Target, a GWxTD domain-containing protein from a Gemmatimonadota bacterium: MKQRVARALLVLSALSRAAAAQRQVSQVRDRFADLPEARLDSLYGPLLYLMHPDERGVYPALSVSGKRDYLRRFWARRDPSPTTPQNEVEDGFYARVSEANRRFHEGGAGAIPGWRTDRGRIFISYGPPDDVLSRPQLGPTLPYEVWKYTRGRGRTVRKFCFVDLTRFGNYVLVYAADAAEASQPSWRQLLGREAYEQVLRF

Starting binder, a nanobody numbered sequentially along its chain: QVQLQESGGGLVQAGGSLRLSCAGSGRISDIRIAAWFRQAPGKEREFVSSISLTEGSTVYRDSVKGRFTIARDNAANAVYLQMNSLKPEDTAVYYCAAYDRMERVLYWGQGTQVTVSS

Folding the sequences together gives this model.
């Protein structure tokens, strides 16, 4: 009697853990299942940072099921390990989107989601910086941040400077040491001599 | 392309008023932020005021708050800066700036001189 009950409890406990593990894997693998259109659209928006210009324009006209299938295929084409349930590139990308939305949203009540801001865009594209110079105080210079990315040996340091154009947390990318991003033509004038020299030294 | 043109600068006595205008032309539909900056001779450019063209919220440098008012005129595709109770330390070239988030370009006008005599 007691031995049969103990084995049944062990089996039920193992099945509960297996069911929980299966749900976890299914949830990660099928991130687009059962999402309403607004949630699919929010997962689509940041993909514009990965798309070639020729890839744009198809998604908005699709049905909800078509949008879901589009997102699944988009990531399937970019899966480095197609024989596993995890797509590490997809997971990494959306982790950066989530972090950008949490840290870099702008405007009252988060009116500008973080992935749409300049800091959010750079964070999603390049990940967390290796070092940050922050000058949040207003003086003769606008508040600014410099994000620095160090790479393997023999590579130039990648840097981005963001200026709080409105003094209310609206950071605009004004300087970039990266061919994919352009600097604003008057970024040195905008910062002033002391600040741009600090950006260059950093 | 966006072009910004400032107007309304000039010479005024301390305590007087001026109204600066910044008229935008070209592809301005993607402009979401407009701002005024100023630069006195031998000094660096400094922020004066800004407005969100989406939400209408405004921000002012502390030294001008209560004296200066930024507002938009959607019919004229313009932003203005009403400057009251002017002081000699307000003497500068005033620049308007606008950020196009879609093109990722910060546009500047050519500037307008404001001189406040004591």
């Amino acid at each position: 009697m007691k031995q049969r009950v103990a084995r049944a409890l062990l089996v039920l406990s193992a099945l509960s853990r297996a069911a929980a593990a299966q749900r976890q894997v299914s949830q990660v693998r099928d991130r687009f299942a059962d999402l309403p259109e607004a949630r699919l659209d929010s997962l689509y928006g940041p993909l514009l940072y990965l798309m070639h210009p020729d890839e744009r324009g198809v998604y908005p006209a699709l049905s909800v099921s078509g949008k879901r299938d589009y997102l699944r295929r988009f990531w399937a084409r970019r899966d480095p390990s197609p024989t596993t349930p995890q797509n590490e590139v997809e997971d990494g990308f959306y982790a950066r989107v989530s972090e950008a939305n949490r840290r870099f949203h702008e405007g009252g009540a988060g009116a500008i989601p973080g992935w749409r801001t300049d800091r959010g865009r750079i964070f999603i594209s390049y990940g967390p910086p290796d070092d940050v110079l922050s000058r949040p105080q207003l003086g003769p210079t606008l508040p600014y941040e410099v994000w620095k990315y160090t790479r393997g040996r023999g590579r130039t340091v990648r840097k981005f400077c963001f200026v709080d154009l409105t003094r209310f947390g609206n950071y605009v990318l004004v300087y970039a040491a990266d061919a994919a991003e352009a600097s604003q033509p008057s970024w040195r004038q905008l910062l002033g001599r002391e600040a741009y020299e600090q950006v260059l030294r950093f | 392309q966006v072009q910004l043109q400032e107007s309304g600068g000039g010479l005024v006595q301390a305590g007087g008023s001026l109204r600066l205008s910044c008229a935008g032309s070209g592809r301005i539909s993607d402009i979401r932020i407009a701002a005024w900056f100023r630069q006195a001779p031998g000094k660096e450019r400094e922020f004066v005021s800004s407005i969100s063209l989406t939400e209408g919220s405004t921000v002012y440098r502390d030294s001008v708050k209560g004296r200066f008012t930024i507002a938009r005129d959607n019919a004229a595709n313009a932003v203005y800066l009403q400057m009251n109770s002017l002081k000699p330390e307000d003497t500068a070239v005033y620049y308007c700036a606008a950020y196009d988030r879609m093109e990722r370009v910060l546009y500047w006008g050519q500037g307008t001189q404001v001189t406040v005599s004591s």

The site spans several helices, a strand around target V172 and loops that include target L165 to N170. In the starting design, binder CDR1 and CDR2 lie against that loop, CDR3 reaches target E106, D118, R121 and Q184, and framework residues cover target L142 and L190. Every structure and outcome described here is computed, not measured. Each step makes substitutions in the baseline, the best design so far, and is compared with it.

Step 1, S50N/V59M, is probably a predicted loss. In CDR2, binder S50 rests against target T166, whereas asparagine hydrogen bonds to the backbone of target L165. Methionine at 59 meets the same target residues as valine, R167 and F168. The contacts offer no clear reason for a loss, and the baseline stays.

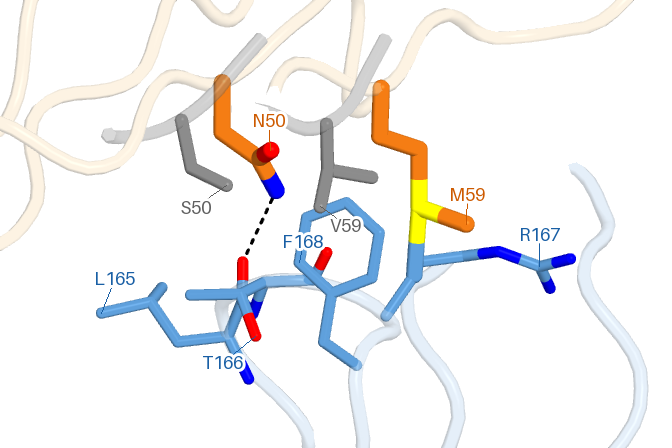
S50N/V59M beside target L165 to F168, with old side chains in gray, new ones in orange and target residues in blue. Here and below, any dashes link polar atoms that lie close in one sampled model; only those that persist from model to model count as bonds in the text.

Step 2, V105K, gives a predicted gain and becomes the baseline. Both valine and lysine at this CDR3 position only graze target Q184, so the contacts do not explain the result. Lysine may simply suit a position that is little buried.

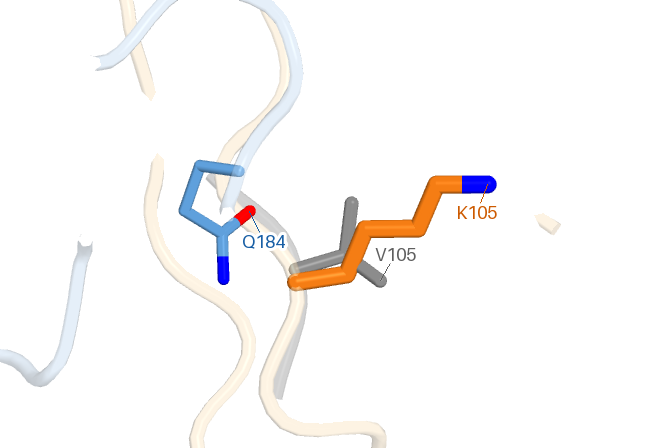
V105K with target Q184.

Step 3, I33T/Y99K, is expected to be a much weaker binder and is dropped. In the baseline, I33 in CDR1 lies against target L165, T166 and N170, while Y99 in CDR3 hydrogen bonds to target D118 and touches V172. The variant cannot be placed reliably on the target. Lysine could in principle pair with an aspartate, but both substitutions give up nonpolar surface, and either could be responsible.

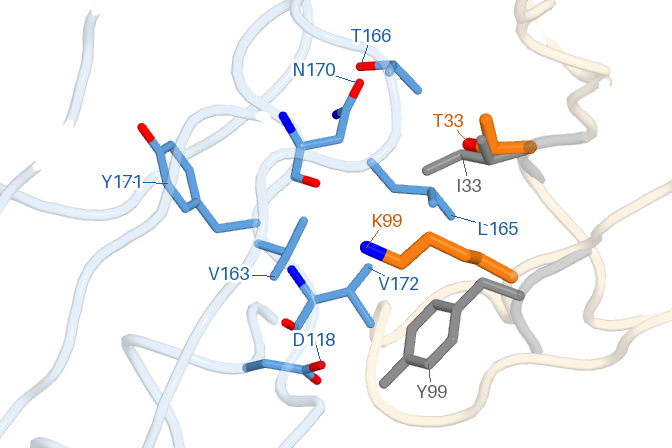
I33T/Y99K laid onto the earlier design's pose, near target D118, L165, T166, N170 and V172.

Step 4, E55G/Y99F/L106E, brings a large predicted loss, and its binding geometry is uncertain. Binder E55 in CDR2 only brushes target G108 and A109. Phenylalanine at 99 lacks the hydroxyl that bonds to target D118. Glutamate puts a charge where CDR3 residue L106 lies against target Q184 and L190. The latter two are plausible causes, though neither is isolated, and nothing is kept.

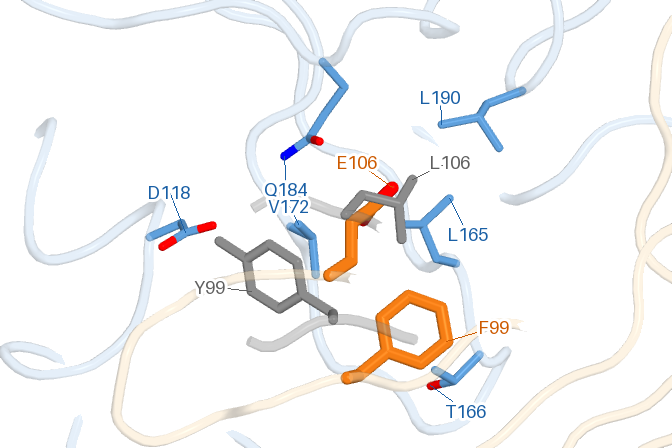
Y99F/L106E with target D118, L165, V172, Q184 and L190.

Step 5, R32Y/M102G, is expected to be a stronger binder, and both substitutions are carried forward. Binder R32 in CDR1 has no lasting target contact, but tyrosine hydrogen bonds to target E106 and lies against I112, using both its hydroxyl and its ring. Position 102 in CDR3 has no stable contact before or after. Nearby, binder D30 gains a salt bridge to target R116, while binder R101 loses its own to target E106 and comes close to the like-charged R116. The tyrosine is the more visible explanation, but the glycine may also contribute.

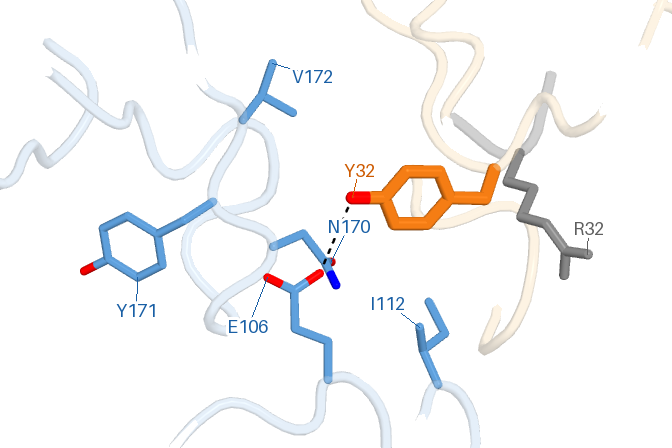
R32Y with target E106, I112 and N170 to V172.

Step 6, Y99T, causes a large predicted loss on its own. Tyrosine lies against target D118 and V172 and hydrogen bonds to the former, whereas threonine hardly reaches V172. The salt bridge from binder D30 to target R116 also goes, as does the contact of binder R104 with target R121. A hydroxyl on so short a side chain appears to be no replacement, and Y99 stays.

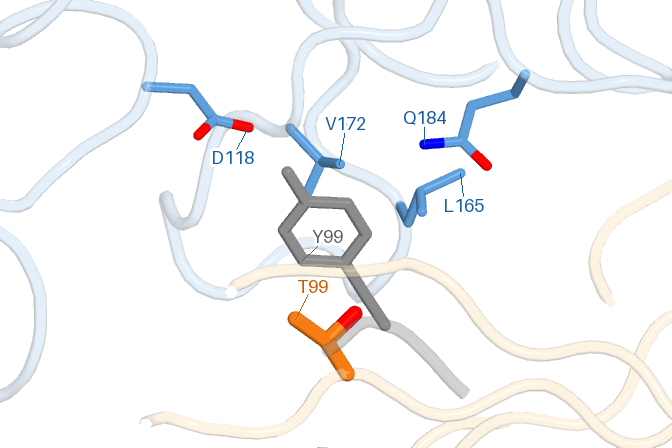
Y99T with target D118, L165, V172 and Q184.

Step 7, T58V/Y99L, is expected to be a far weaker binder and is discarded. Position 58 in CDR2 skims target F168 with either side chain. Leucine at 99 keeps contact with target V172 but not D118. Binder D30, I33 and E55 also lose their contacts with target R116, L165 and G107, respectively. Given step 6, position 99 is the likelier cause.

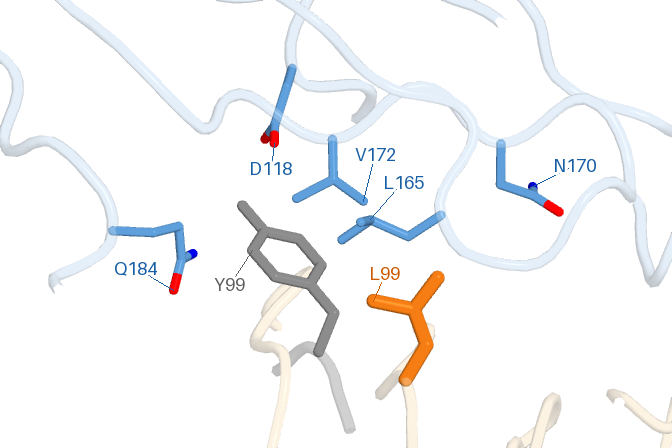
Y99L with target D118, L165, N170, V172 and Q184.

With Y99V in step 8, the predicted loss is again large. Valine sits against target V172 but cannot hydrogen bond to D118, and binder D30 parts from target R116. Nonpolar contact with V172 alone seems insufficient, so the baseline is unchanged.

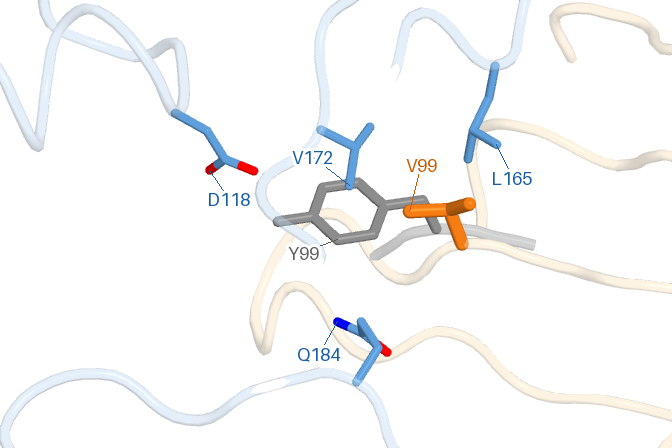
Y99V with target D118, L165, V172 and Q184.

Step 9, Y99L/L106F, is a predicted loss and is not kept. Leucine again misses target D118, which now forms a salt bridge with binder R104. Phenylalanine at 106 retains the backbone hydrogen bond to target Q184 and adds contact with L165 and L190. In CDR1, binder D30, Y32 and I33 lose touch with target R116, I112 and N170, respectively. The loss is milder than in step 7, so the extra contact at 106 may partly compensate, though the variants also differ at 58.

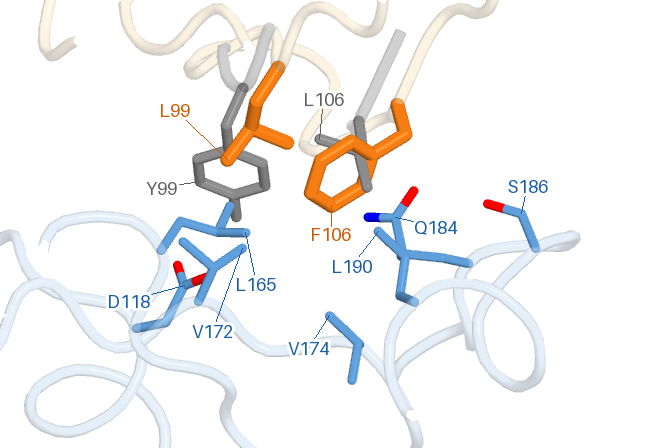
Y99L/L106F with target D118, L165, V172, Q184 and L190.

Step 10, Y99I, is expected to be a much weaker binder and is set aside. Like valine, isoleucine meets target V172 but not D118, and the salt bridge from binder D30 to target R116 disappears. The pattern suggests that tyrosine spans both target residues and helps hold the neighbouring loops in place.

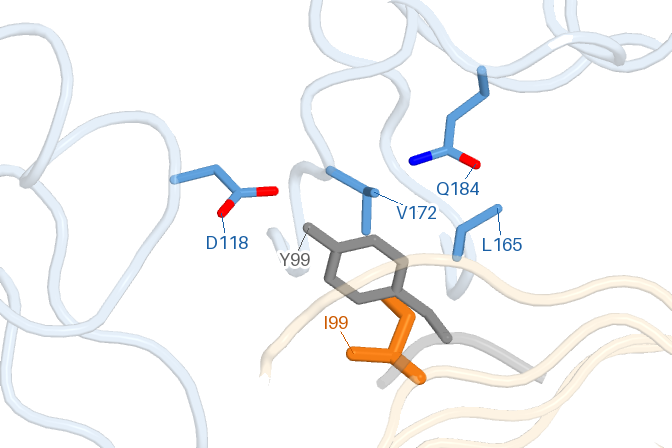
Y99I with target D118, L165, V172 and Q184.

Step 11, S50W/L106S, yields a large predicted loss, with no dependable placement of the binder. In this baseline, binder S50 hydrogen bonds to the backbone of target L165, so tryptophan may be too bulky there. Serine at 106 removes most of the side chain that lies against target Q184. The effects cannot be separated, and both substitutions are dropped.

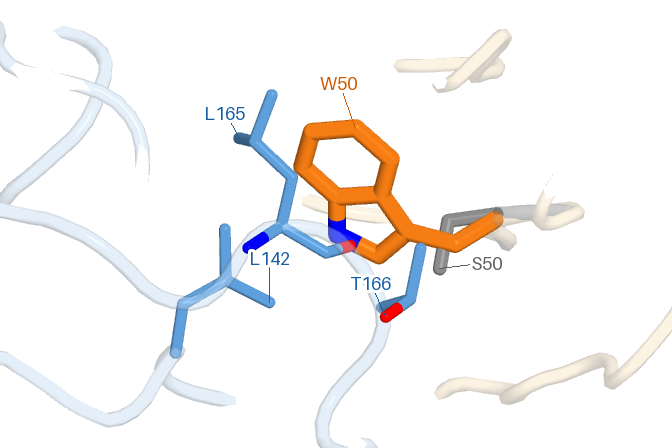
S50W laid onto the earlier design's pose, near target L142, L165 and T166.

Step 12, T54I/L106I, is a predicted gain and becomes the baseline. In CDR2, binder T54 makes no persistent contact, while isoleucine reaches target I112. Isoleucine at 106 keeps the contact and backbone hydrogen bond with target Q184 and adds L165 and V172. Binder V59 loses contact with target T166. Both substitutions bring nonpolar side chains together, which plausibly explains the gain, although their shares are unknown.

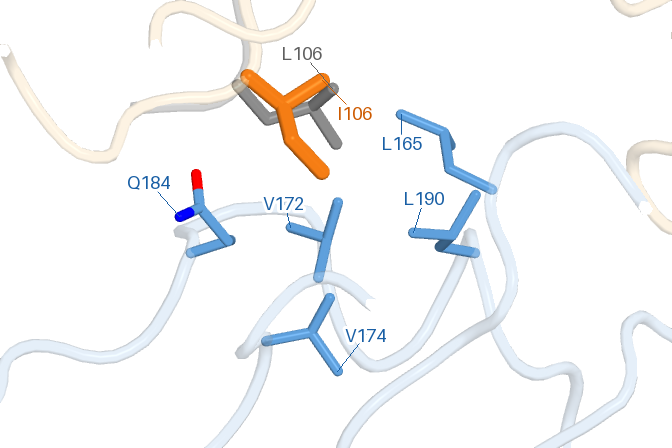
L106I with target L165, V172, V174, Q184 and L190.

Step 13, A35F/S57Y/I106M, is expected to be a far weaker binder, and the baseline stands. Binder A35 in CDR1 just reaches target L165, S57 in CDR2 rests on target F168, and I106 fits against target L165, V172 and Q184. The variant has no trustworthy modelled position. Aromatic rings in place of small side chains may crowd the target loop, but the methionine could also be at fault.

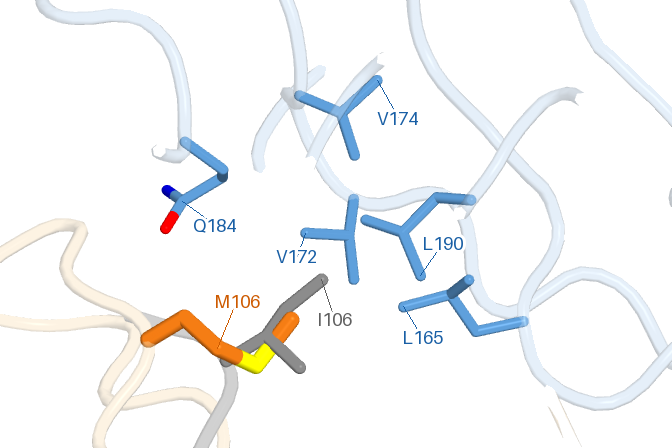
I106M with target L165, V172, V174, Q184 and L190.

Step 14, R104A, produces a large predicted loss and is rejected. In CDR3, binder R104 lies against target R121 despite their like charges and forms a salt bridge with target E181. Alanine keeps only the backbone hydrogen bond to target Q184. Binder S50 gains a hydrogen bond to the backbone of target L165, but binder D30 loses target R116 and framework F37 loses target L142 and L165. Removing the repulsion apparently does not make up for removing the side chain.

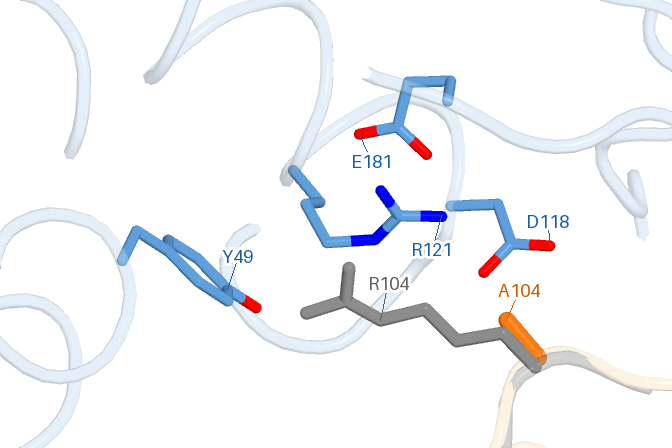
R104A with target Y49, D118, R121 and E181.

Step 15, I28T/R101Y/R104F, is expected to be a stronger binder and is adopted. Position 28 in CDR1 has no steady contact either way. Binder R101 in CDR3 sits near the like-charged target R116, whereas tyrosine hydrogen bonds to target E106 and N170 and lies against I112 and T117. Phenylalanine at 104 gives up the salt bridge to target E181 but meets Y49 and R121 without repulsion, keeping the backbone bond to Q184. Binder Y32 now touches and hydrogen bonds to target R116, and framework R45 bonds to target Q189. No substitution is isolated, but together with step 14 this suggests that 104 needs bulk more than charge.

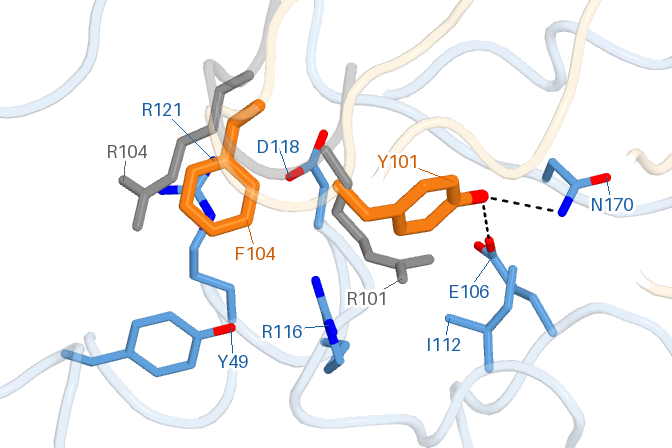
R101Y/R104F with target Y49, E106, I112, R116, R121 and N170.

The best design overall comes from step 15 and carries I28T/R32Y/T54I/R101Y/M102G/R104F/V105K/L106I. Its interface is modelled with confidence, and it is expected to be a much stronger binder than the starting design.

Final sequence: QVQLQESGGGLVQAGGSLRLSCAGSGRTSDIYIAAWFRQAPGKEREFVSSISLIEGSTVYRDSVKGRFTIARDNAANAVYLQMNSLKPEDTAVYYCAAYDYGEFKIYWGQGTQVTVSS

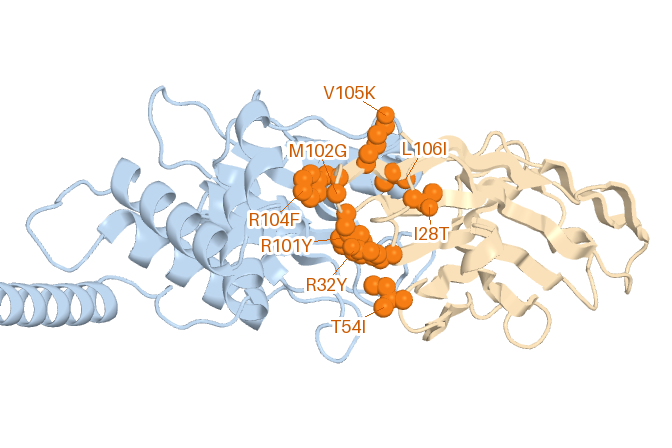
The whole final complex, with the target in pale blue, the binder in pale orange and side chains that differ from the start as orange spheres.

For this target, the predictions most clearly favor tyrosine at binder position 99, bridging target D118 and V172, and a large side chain at 104 against target R121. With less certainty, since they arrive in combination, they favor tyrosines at 32 and 101 around target E106, I112 and R116, and isoleucines at 54, by target I112, and 106, by target V172 and Q184. Lysine is preferred to valine at 105. The best design also relies on binder D30 pairing with target R116, I33 and V59 against the target loop, and framework F37, F47 and W108 over the patch formed by target L142 and L190.

The predictions argue against replacing Y99 or shrinking 104 to alanine. Bulky rings at 35, 50 or 57 and glutamate or serine at 106 are also suspect, although each appears only alongside other substitutions.